Antibody Fv variants against a Treponema nucleotide pyrophosphohydrolase

The target was a nucleotide pyrophosphohydrolase from Treponema, possibly a single domain of it. The site comprised a short loop and the helices around it.

Target sequence: MKINELLQNLQLNWQEELQKDEWFFAKERDKINSSFTVEESFNAIMKVVFFIQSEANAYLCTELVDILYLLIRKSDTTEIPKDFVTNLQVLKKRLAKDMYSLNILKEIESYYRI

Starting antibody Fv: VH: QVQLQESGPGLVKPSETLSLTCTVSGFSVSDAFLHWVRQAPGKGLEWLGVILLRGYKSYNTPFTSRLTISVDTSKNQFSLKLSSVTAADTAVYYCARTHESGSVHWGQGTLVTVSS VL: EIVLTQSPDFQSVTPKEKVTITCRASQSVSSFLHWYQQKPDQSPKLLIKHASTLESGIPSRFSGSGSGTDFTLTINSLEAEDAATYYCQQITTLPRTFGQGTKLEIK

Predicted structure:
């Protein structure tokens, strides 16, 4: 799965890549925007949600929230993935000290009208 | 027009805290990578640390106990605080930002003198 | 920490000559090396990024080469305005580090 390979690569390599290129995550988002289809983006949403919940590194979680919102916008629909609403509350609790991510979650709520 | 401008007091007494700000303008900041670099008079360049808007921070090893780099998004400002200063901390302090192209933009620098 | 050692520390040069400055890294930095020019009372100015890419607006008489541990900045046909101090910087790892500088003066 395209998204599973991306997430595994980020988890293993993001710190080294970011040290070499401060724009690493912006470029990764550009790759998603250019290569993911609407359907792939929709199907990736819950995979990223679950990945954030298991990720121990707070900074990587912040970057994954940006990727989550990109996938939601790229899915070109306001259809809410199954179990998203339930898991959104888990994300808010996990990210409670991350104001940047909480603002992005508010944008997601506005997008889905929830 | 991207602009970076350092500001702060030019004179700080030994053992006190040096505080500087870097004001950034001329672009919408979504991935702010701001570095602090200093240069003692007649000496070379010394990298102090980096901060990303999302909270990633890294400090040069000699400064880890004294240096704090932060961002205030409401004021569009980055800050540097260096505690317990001595004469060895006298330097021109620069902020710098790397563009996606790899280009690097520097502020004009501000001289801070530590004098008893 | 990656130590960068420049050579020479100082060079007195004649206009129109070719000038070569070297930077040696204590471990490989691949191509992740920048070159800066700094004139008195000015901020550093980026000349070469990623070992060999000329920064926009920099004269073509400046060039960079090398990879791994050995890097060279070349000024082909020196001009009087090129009198300055030159620094290399590695950008492969944190902390970022600079060479000690090479000062060029006009004879």
């Amino acid at each position: 799965m395209k998204i599973n390979e991306l997430l595994q690569n980020l988890q293993l390599n993001w710190q080294e890549e970011l040290q070499k290129d401060e724009w690493f995550f912006a470029k990764e988002r550009d790759k998603i925007n250019s290569s993911f289809t609407v359907e792939e983006s929709f199907n990736a949403i819950m995979k990223v949600v679950f990945f954030i919940q298991s990720e121990a590194n707070a900074y990587l979680c912040t970057e994954l929230v940006d990727i989550l919102y990109l996938l939601i916008r790229k899915s070109d629909t306001t259809e809410i993935p199954k179990d998203f609403v339930t898991n959104l509350q888990v994300l808010k609790k996990r990210l409670a000290k991350d104001m940047y991510s909480l603002n992005i979650l508010k944008e997601i709520e506005s997008y889905y009208r929830i | 027009q991207v602009q970076l401008q350092e500001s702060g007091p030019g004179l700080v007494k030994p053992s006190e805290t040096l505080s500087l700000t870097c004001t950034v303008s001329g672009f919408s900041v979504s991935d702010a990578f701001l570095h602090w670099v200093r240069q003692a008079p007649g000496k070379g360049l010394e990298w102090l640390g980096v901060i990303l808007l999302r909270g990633y921070k890294s400090y040069n090893t000699p400064f880890t106990s004294r240096l704090t780099i932060s961002v205030d998004t409401s004021k569009n400002q980055f800050s540097l605080k260096l505690s317990s200063v001595t004469a060895a901390d006298t330097a021109v302090y620069y902020c710098a930002r790397t563009h996606e192209s790899g280009s690097v933009h520097w502020g004009q620098g501000t001289l801070v003198t530590v004098s008893s | 920490e990656i130590v960068l050692t420049q050579s020479p520390d100082f060079q007195s040069v004649t206009p129109k000559e070719k000038v070569t400055i070297t930077c040696r890294a204590s471990q490989s930095v691949s191509s992740f090396l920048h070159w800066y020019q700094q004139k008195p009372d000015q901020s550093p100015k980026l000349l070469i990024k990623h070992a060999s890419t000329l920064e926009s607006g920099i004269p073509s008489r400046f060039s960079g080469s090398g990879s791994g541990t050995d890097f060279t900045l070349t000024i082909n046909s020196l001009e009087a305005e090129d009198a300055a101090t030159y620094y290399c910087q590695q950008i492969t790892t944190l902390p970022r580090t600079f060479g000690q500088g090479t000062k060029l003066e006009i004879k």

Every structure and binding outcome here was predicted, and none was measured. Numbering runs sequentially along each chain, not by an antibody scheme. Antibody residues are marked heavy or light, and all others belong to the target, whose loop ran from Asp21 to Trp23. Each design was compared with the parent sequence, the best one up to that point.

1. Heavy Phe33Tyr, light Leu94Phe and light Arg96Trp came first. Heavy Phe33 had rested against Glu22 and light Leu94 against Gln19, while light Arg96 had bonded to both Glu22 and the Gln19 backbone. With these changes introduced, predicted affinity fell sharply. No reliable complex emerged, perhaps because tryptophan could not replace the arginine's salt bridge to Glu22.

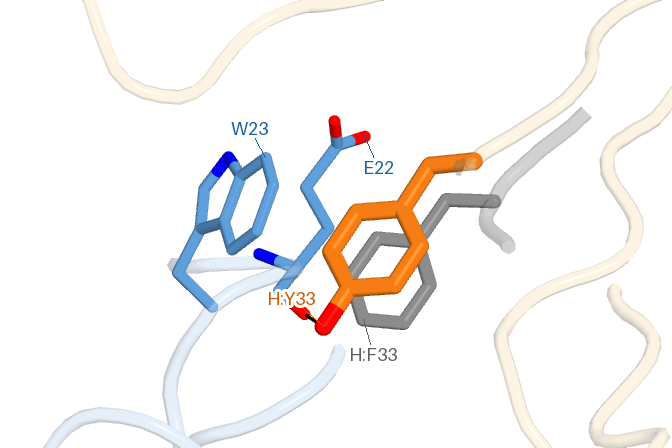
Heavy Phe33Tyr is shown beside Glu22 and Trp23, with the old side chain gray, the new one orange and target residues blue. Only one of the repeated predictions is pictured each time, with dashes for its possible hydrogen bonds; the text follows the consensus of the predictions, so the two can differ.

2. The next design combined heavy Thr98Phe, His99Tyr and Val104Ser. The threonine had hydrogen-bonded to Glu22 and, like the histidine, made a backbone hydrogen bond with Trp23; the valine had no steady contact. Predicted binding trailed that of the parent sequence. The pose was uncertain, and the larger rings may have crowded the target loop.

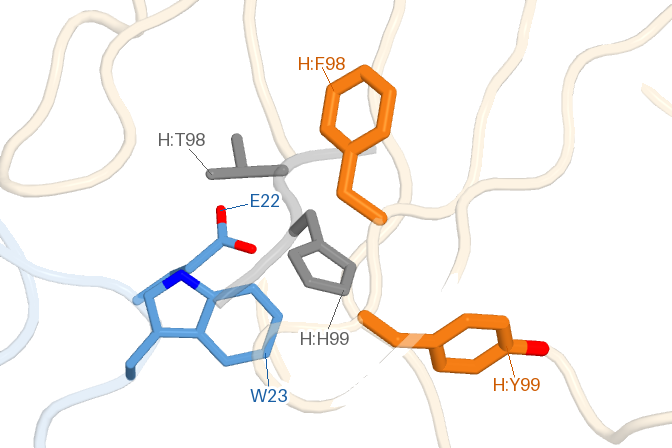
Heavy His99Tyr and Thr98Phe are shown with Glu22 and Trp23.

3. Heavy Asp31Gly and Arg54Lys accompanied light Phe32Leu. The aspartate had formed a salt bridge with Arg29, the arginine had bonded to Asp66 and Tyr100, and the phenylalanine had lain against Lys20. According to the model, these changes decreased binding. The antibody could not be placed reliably, possibly reflecting poorer charge pairing.

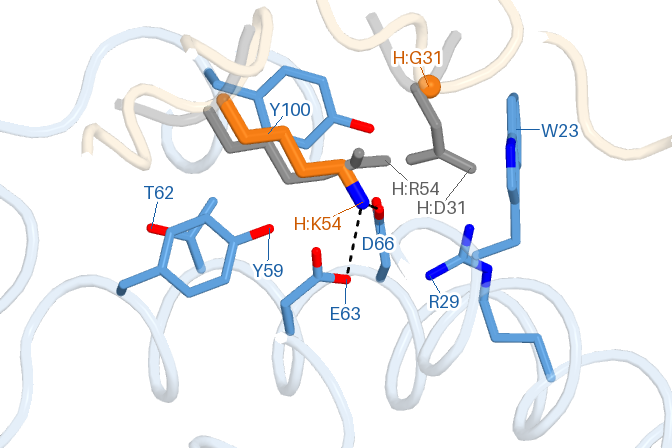
Heavy Arg54Lys and Asp31Gly are shown with Trp23, Arg29, Asp66 and Tyr100.

4. Heavy His99Glu came with light Phe32Lys and Thr92Asn. The histidine had made a backbone hydrogen bond with Trp23, the phenylalanine had contacted Lys20, and the threonine had grazed Gln19 and Lys20. Predicted affinity rose, and this became the parent sequence. Light Lys32 now hydrogen-bonded to the Lys20 backbone, light Asn92 stayed peripheral, and heavy Glu99 kept the Trp23 bond, although heavy Thr98 lost its own. The lysine's new bond may have helped, but its effect was not isolated.

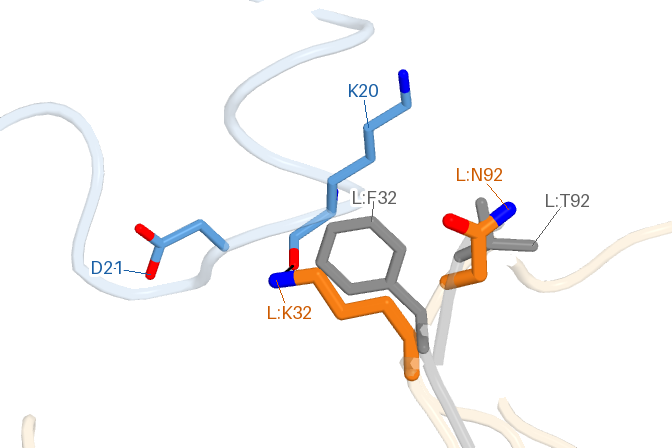
Light Phe32Lys and Thr92Asn are shown with Lys20 and Asp21.

5. Heavy Asp31Ile, Tyr56His and Glu99Arg replaced, respectively, the partner of Arg29, a ring set against Trp14, Leu18 and Tyr59, and a backbone contact with Trp23. Predicted binding trailed far behind the parent sequence. No dependable pose resulted; the smaller, more polar histidine may have suited that hydrophobic patch poorly.

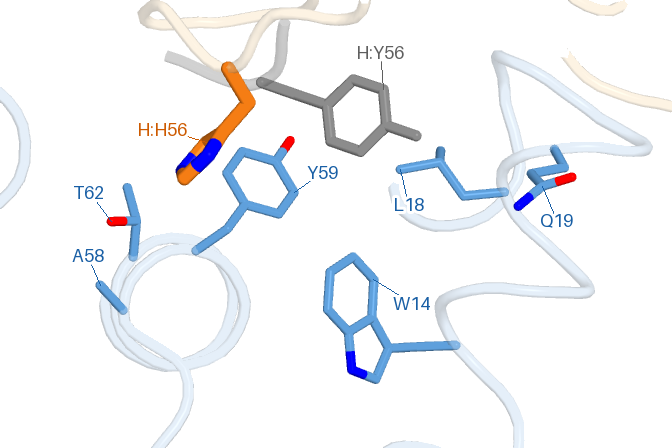
Heavy Tyr56His is laid onto the parent's pose near Trp14, Leu18 and Tyr59.

6. Heavy Phe33Ile and Leu52Val joined light Leu94Ile. The phenylalanine had contacted Leu18 and Glu22, heavy Leu52 had skimmed Tyr59 and Glu63, and light Leu94 had met Gln19. In the model, binding increased, and all three changes were carried forward. Heavy Ile33 lay against Glu22 and Trp23, heavy Val52 made only glancing contacts, and light Ile94 stayed on Gln19. Heavy Leu53 gained Trp23 contact and a backbone hydrogen bond with Tyr59, while heavy Arg54 traded its Glu63 salt bridge for packing. Smaller side chains may have let the loops settle differently.

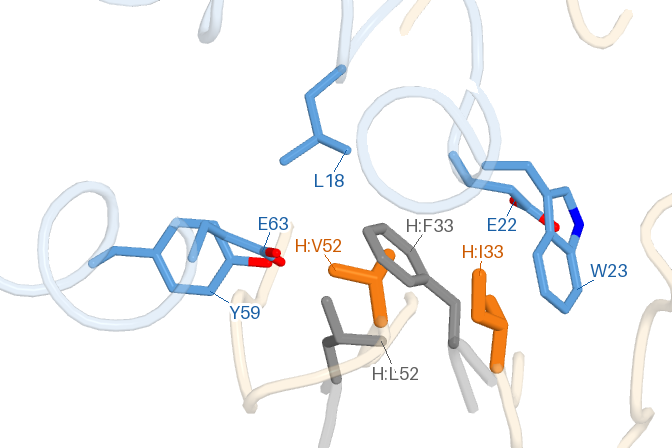
Heavy Phe33Ile and Leu52Val are shown with Leu18, Glu22, Trp23 and Tyr59.

7. Heavy Leu53Phe, Glu99Leu and Glu100Tyr all altered neighbors of Trp23; heavy Glu100 had also touched Lys27, close to the like-charged Asp30. With these introduced, predicted affinity fell. The new tyrosine hydrogen-bonded to Asp30, but the backbone bonds from heavy 53 to Tyr59 and heavy 99 to Trp23 disappeared, plausibly outweighing that gain.

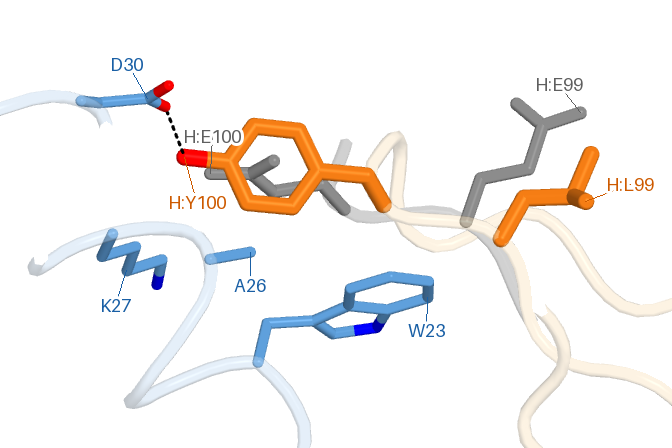
Heavy Glu100Tyr and Glu99Leu are shown with Trp23, Ala26, Lys27 and Asp30.

8. Heavy Ile33Val and Thr98Trp were combined with light Asn92Tyr. The isoleucine had contacted Glu22 and Trp23, the threonine had hydrogen-bonded to Glu22, and the asparagine had brushed Gln19 and Lys20. Computed binding fell short of the parent sequence's. Valine kept its contacts, but tryptophan lost the Glu22 bond and light Lys32 lost its bond to Lys20. Heavy 98 probably had little room for a ring.

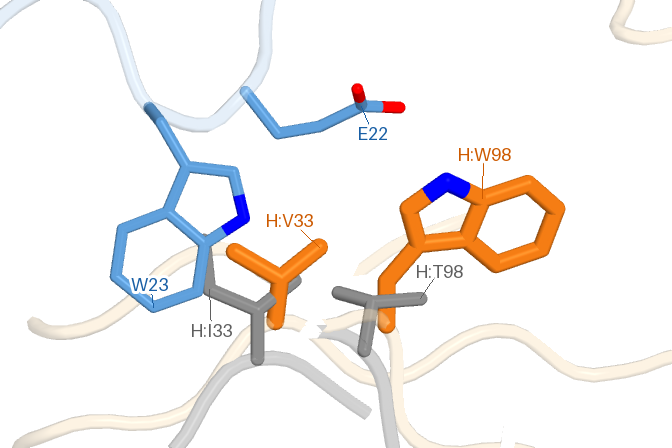
Heavy Ile33Val and Thr98Trp are shown with Glu22 and Trp23.

9. Heavy Leu53Val, Arg54Gly and Tyr56Phe changed residues that had all contacted Tyr59, the arginine also reaching Thr62, Glu63, Asp66 and Tyr100. According to the model, binding decreased greatly. The complex was poorly defined, and losing the arginine's whole side chain was a likely contributor.

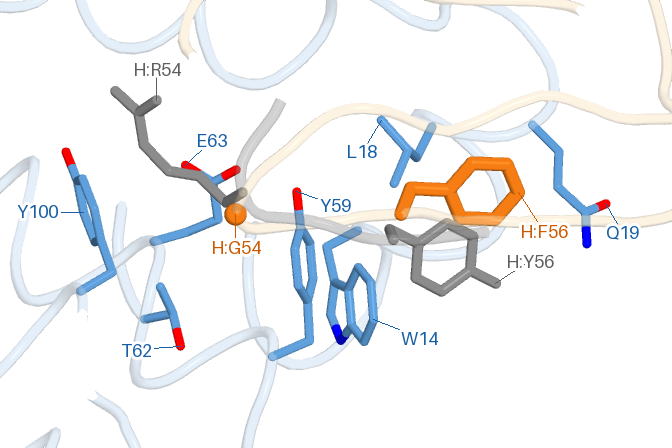
Heavy Arg54Gly and Tyr56Phe are laid onto the parent's pose near Trp14, Leu18, Tyr59 and Tyr100.

10. Heavy Arg54Phe came with light Asn92Asp and Arg96Tyr. The heavy arginine had paired with Asp66 and the light one with Glu22, while the asparagine had sat at the rim. With these changes, predicted affinity dropped steeply. No trustworthy pose was found, presumably because neutral rings could not balance those carboxylates.

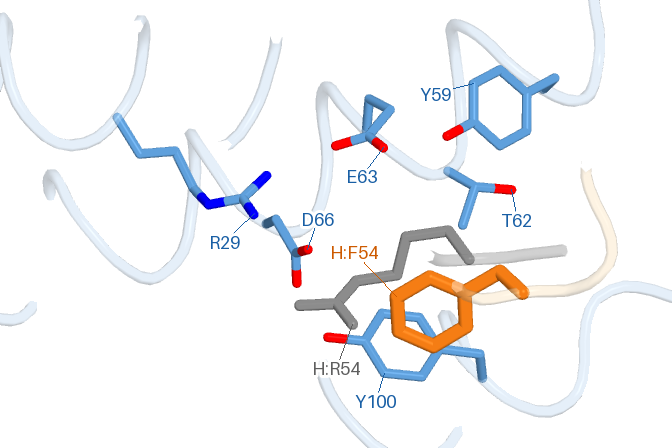
Heavy Arg54Phe is laid onto the parent's pose near Glu63, Asp66 and Tyr100.

11. Heavy Glu100Gln accompanied light Lys32Asp and Asn92Glu. Heavy Glu100 had touched Trp23 and Lys27, light Lys32 had bonded to the Lys20 backbone, and light Asn92 had grazed Gln19 and Lys20. Predicted binding lagged far behind the parent sequence. Glutamine hydrogen-bonded to Asp30, but light Asp32 made no steady contact, and the bonds from light Arg96 to Gln19 and heavy Glu99 to Trp23 vanished. The acidic target loop may have repelled the added light-chain carboxylates.

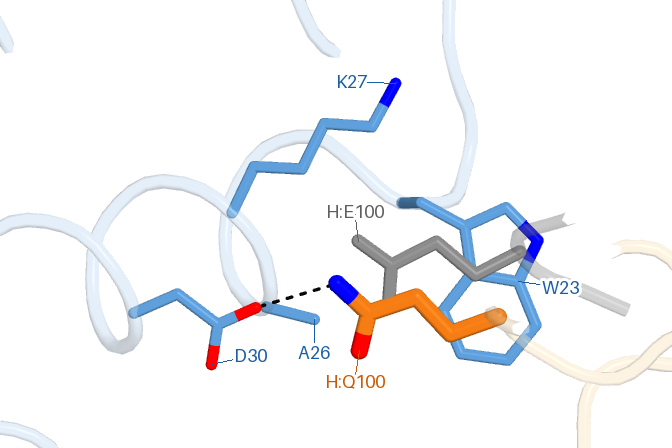
Heavy Glu100Gln is shown with Trp23, Lys27 and Asp30.

12. Heavy His35Asp, Arg54Val and Glu99Ile replaced partners of Glu22, Asp66 and Trp23, respectively. The model indicated a large decrease in binding. It left the pose unsettled, but putting an acid beside Glu22 while removing the counter-charge for Asp66 was probably costly.

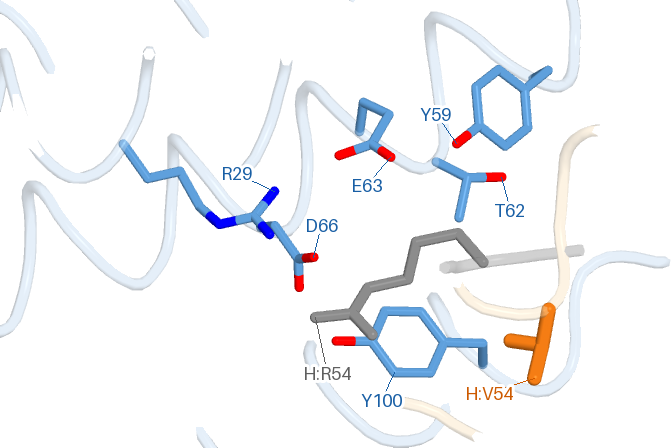
Heavy Arg54Val is laid onto the parent's pose near Tyr59, Asp66 and Tyr100.

13. Heavy Glu100Trp joined light Ile94Lys and Arg96Met. The glutamate had lain along Trp23 and Lys27, the isoleucine had met Gln19, and the arginine had held Gln19 and Glu22. With these introduced, computed affinity fell substantially. Contacts could not be assigned reliably, though Glu22 had again been deprived of its arginine, one plausible cause.

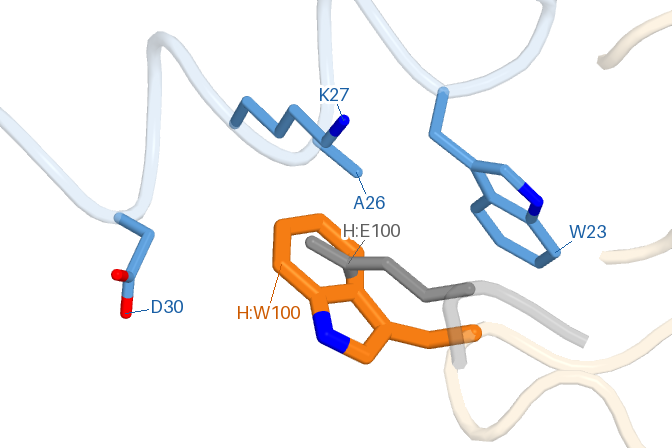
Heavy Glu100Trp is shown with Trp23, Lys27 and Asp30.

14. Heavy Thr98Tyr and Glu100Gln, with light Asn92Asp, altered a hydrogen-bond partner of Glu22, a neighbor of Trp23 and Lys27, and a rim position. Predicted binding was far below that of the parent sequence. Glutamine preserved the packing, but tyrosine only skimmed Glu22 and Trp23, and heavy Leu53 lost its Trp23 and Tyr59 contacts. Bulk at heavy 98 again seemed a likely problem.

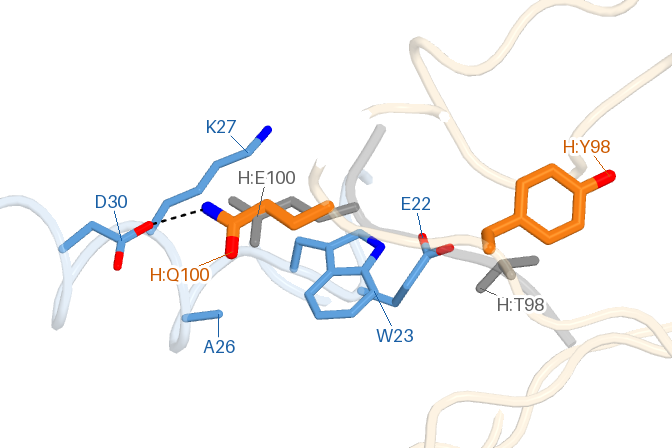
Heavy Glu100Gln and Thr98Tyr are shown with Glu22, Trp23 and Lys27.

15. Heavy Arg54Lys, Glu99His and Glu100Asp changed the residue bonded to Asp66 and Tyr100, along with the glutamates beside Trp23. According to the model, binding decreased greatly. Lysine formed salt bridges with Glu63 and Asp66 but lacked the Tyr100 hydrogen bond. Heavy His99 lost the Trp23 bond, heavy Asp100 fell short of Lys27, and heavy Leu53 lost contacts too. Conserving charge at heavy 54 and 100 was apparently insufficient in this combination.

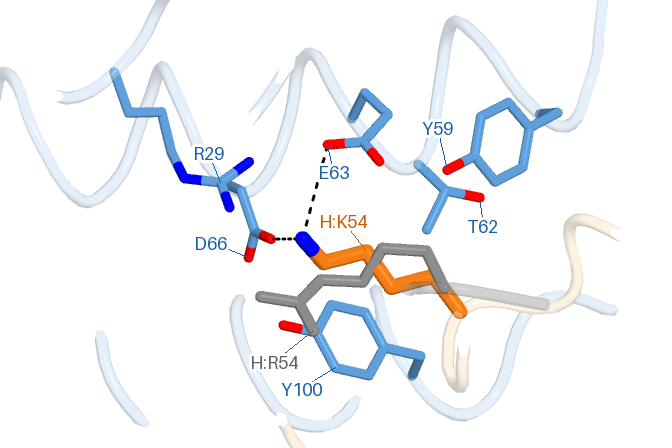
Heavy Arg54Lys is shown with Glu63, Asp66 and Tyr100.

16. Heavy His35Gly and Arg54Gly came with light Arg96Gln. Heavy His35 and light Arg96 had bonded to Glu22, and heavy Arg54 to Asp66 and Tyr100. With these changes, predicted affinity fell sharply. No convincing complex remained, consistent with both acidic sites losing partners.

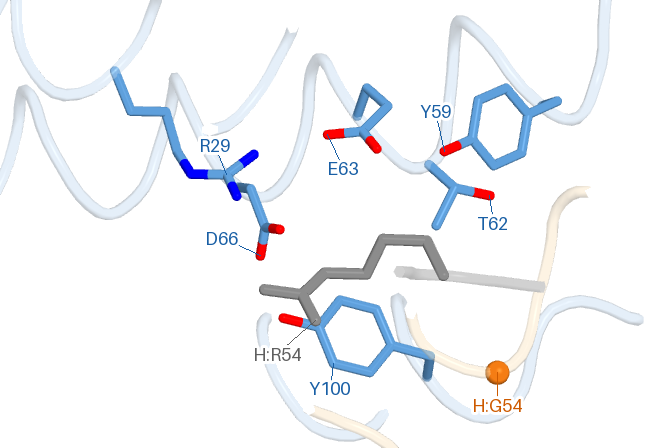
Heavy Arg54Gly is laid onto the parent's pose near Tyr59, Asp66 and Tyr100.

17. Heavy Val52Leu and light Ile94Leu, both returns to starting residues, accompanied light Thr93Lys. The valine had brushed Leu18, Glu22 and Tyr59; the isoleucine had rested on Gln19, which the threonine only grazed. Predicted binding surpassed that of the parent sequence, and the changes were kept. Heavy Leu52 now sat against Leu18 and the Gln19 contacts persisted, although heavy Leu53 lost its Tyr59 bond. Fuller hydrophobic contact may have helped; the contacts revealed no clear role for light Lys93.

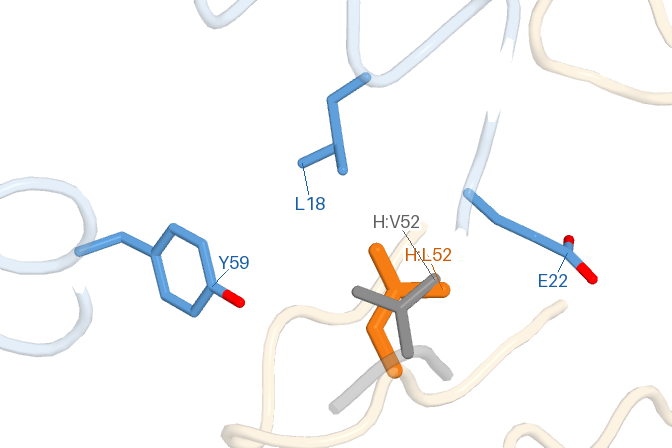
Heavy Val52Leu is shown with Leu18, Glu22 and Tyr59.

Design 17 was the best overall, with a confidently modelled interface and far better predicted binding than the start. It differed from the start by heavy Phe33Ile and His99Glu and light Phe32Lys, Thr92Asn and Thr93Lys.

Final antibody Fv: VH: QVQLQESGPGLVKPSETLSLTCTVSGFSVSDAILHWVRQAPGKGLEWLGVILLRGYKSYNTPFTSRLTISVDTSKNQFSLKLSSVTAADTAVYYCARTEESGSVHWGQGTLVTVSS VL: EIVLTQSPDFQSVTPKEKVTITCRASQSVSSKLHWYQQKPDQSPKLLIKHASTLESGIPSRFSGSGSGTDFTLTINSLEAEDAATYYCQQINKLPRTFGQGTKLEIK

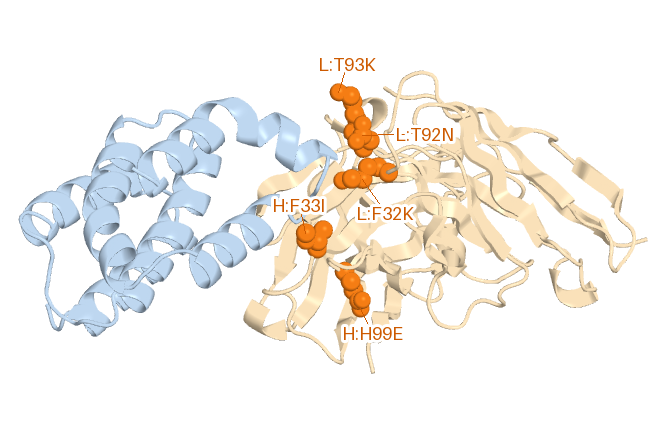
The final complex is shown with the target pale blue, the antibody pale orange and side chains differing from the start as orange spheres.

Because changes always came in groups, preferences at single positions remained inferences. The predictions favored surrounding Glu22 with hydrogen-bond donors and a positive charge, supplied by heavy His35, the small heavy Thr98 and light Arg96. They also favored arginine at heavy 54, long enough to lie across the helical surface while bonding to Asp66 and Tyr100. Every design replacing either arginine had weaker predicted binding.

Around these polar contacts, the favored design placed aliphatic side chains at heavy 33 and 53 against Trp23, heavy 52 against Leu18 and light 94 against Gln19, with the aromatic heavy Tyr56 over Trp14, Leu18 and Tyr59. Heavy Glu99 and Glu100 lined Trp23, and light Lys32 donated a hydrogen bond to the Lys20 backbone. The predictions disfavored designs that put large rings at heavy 98, added acids at light 32 and 92, or stripped Glu22 or Asp66 of their partners.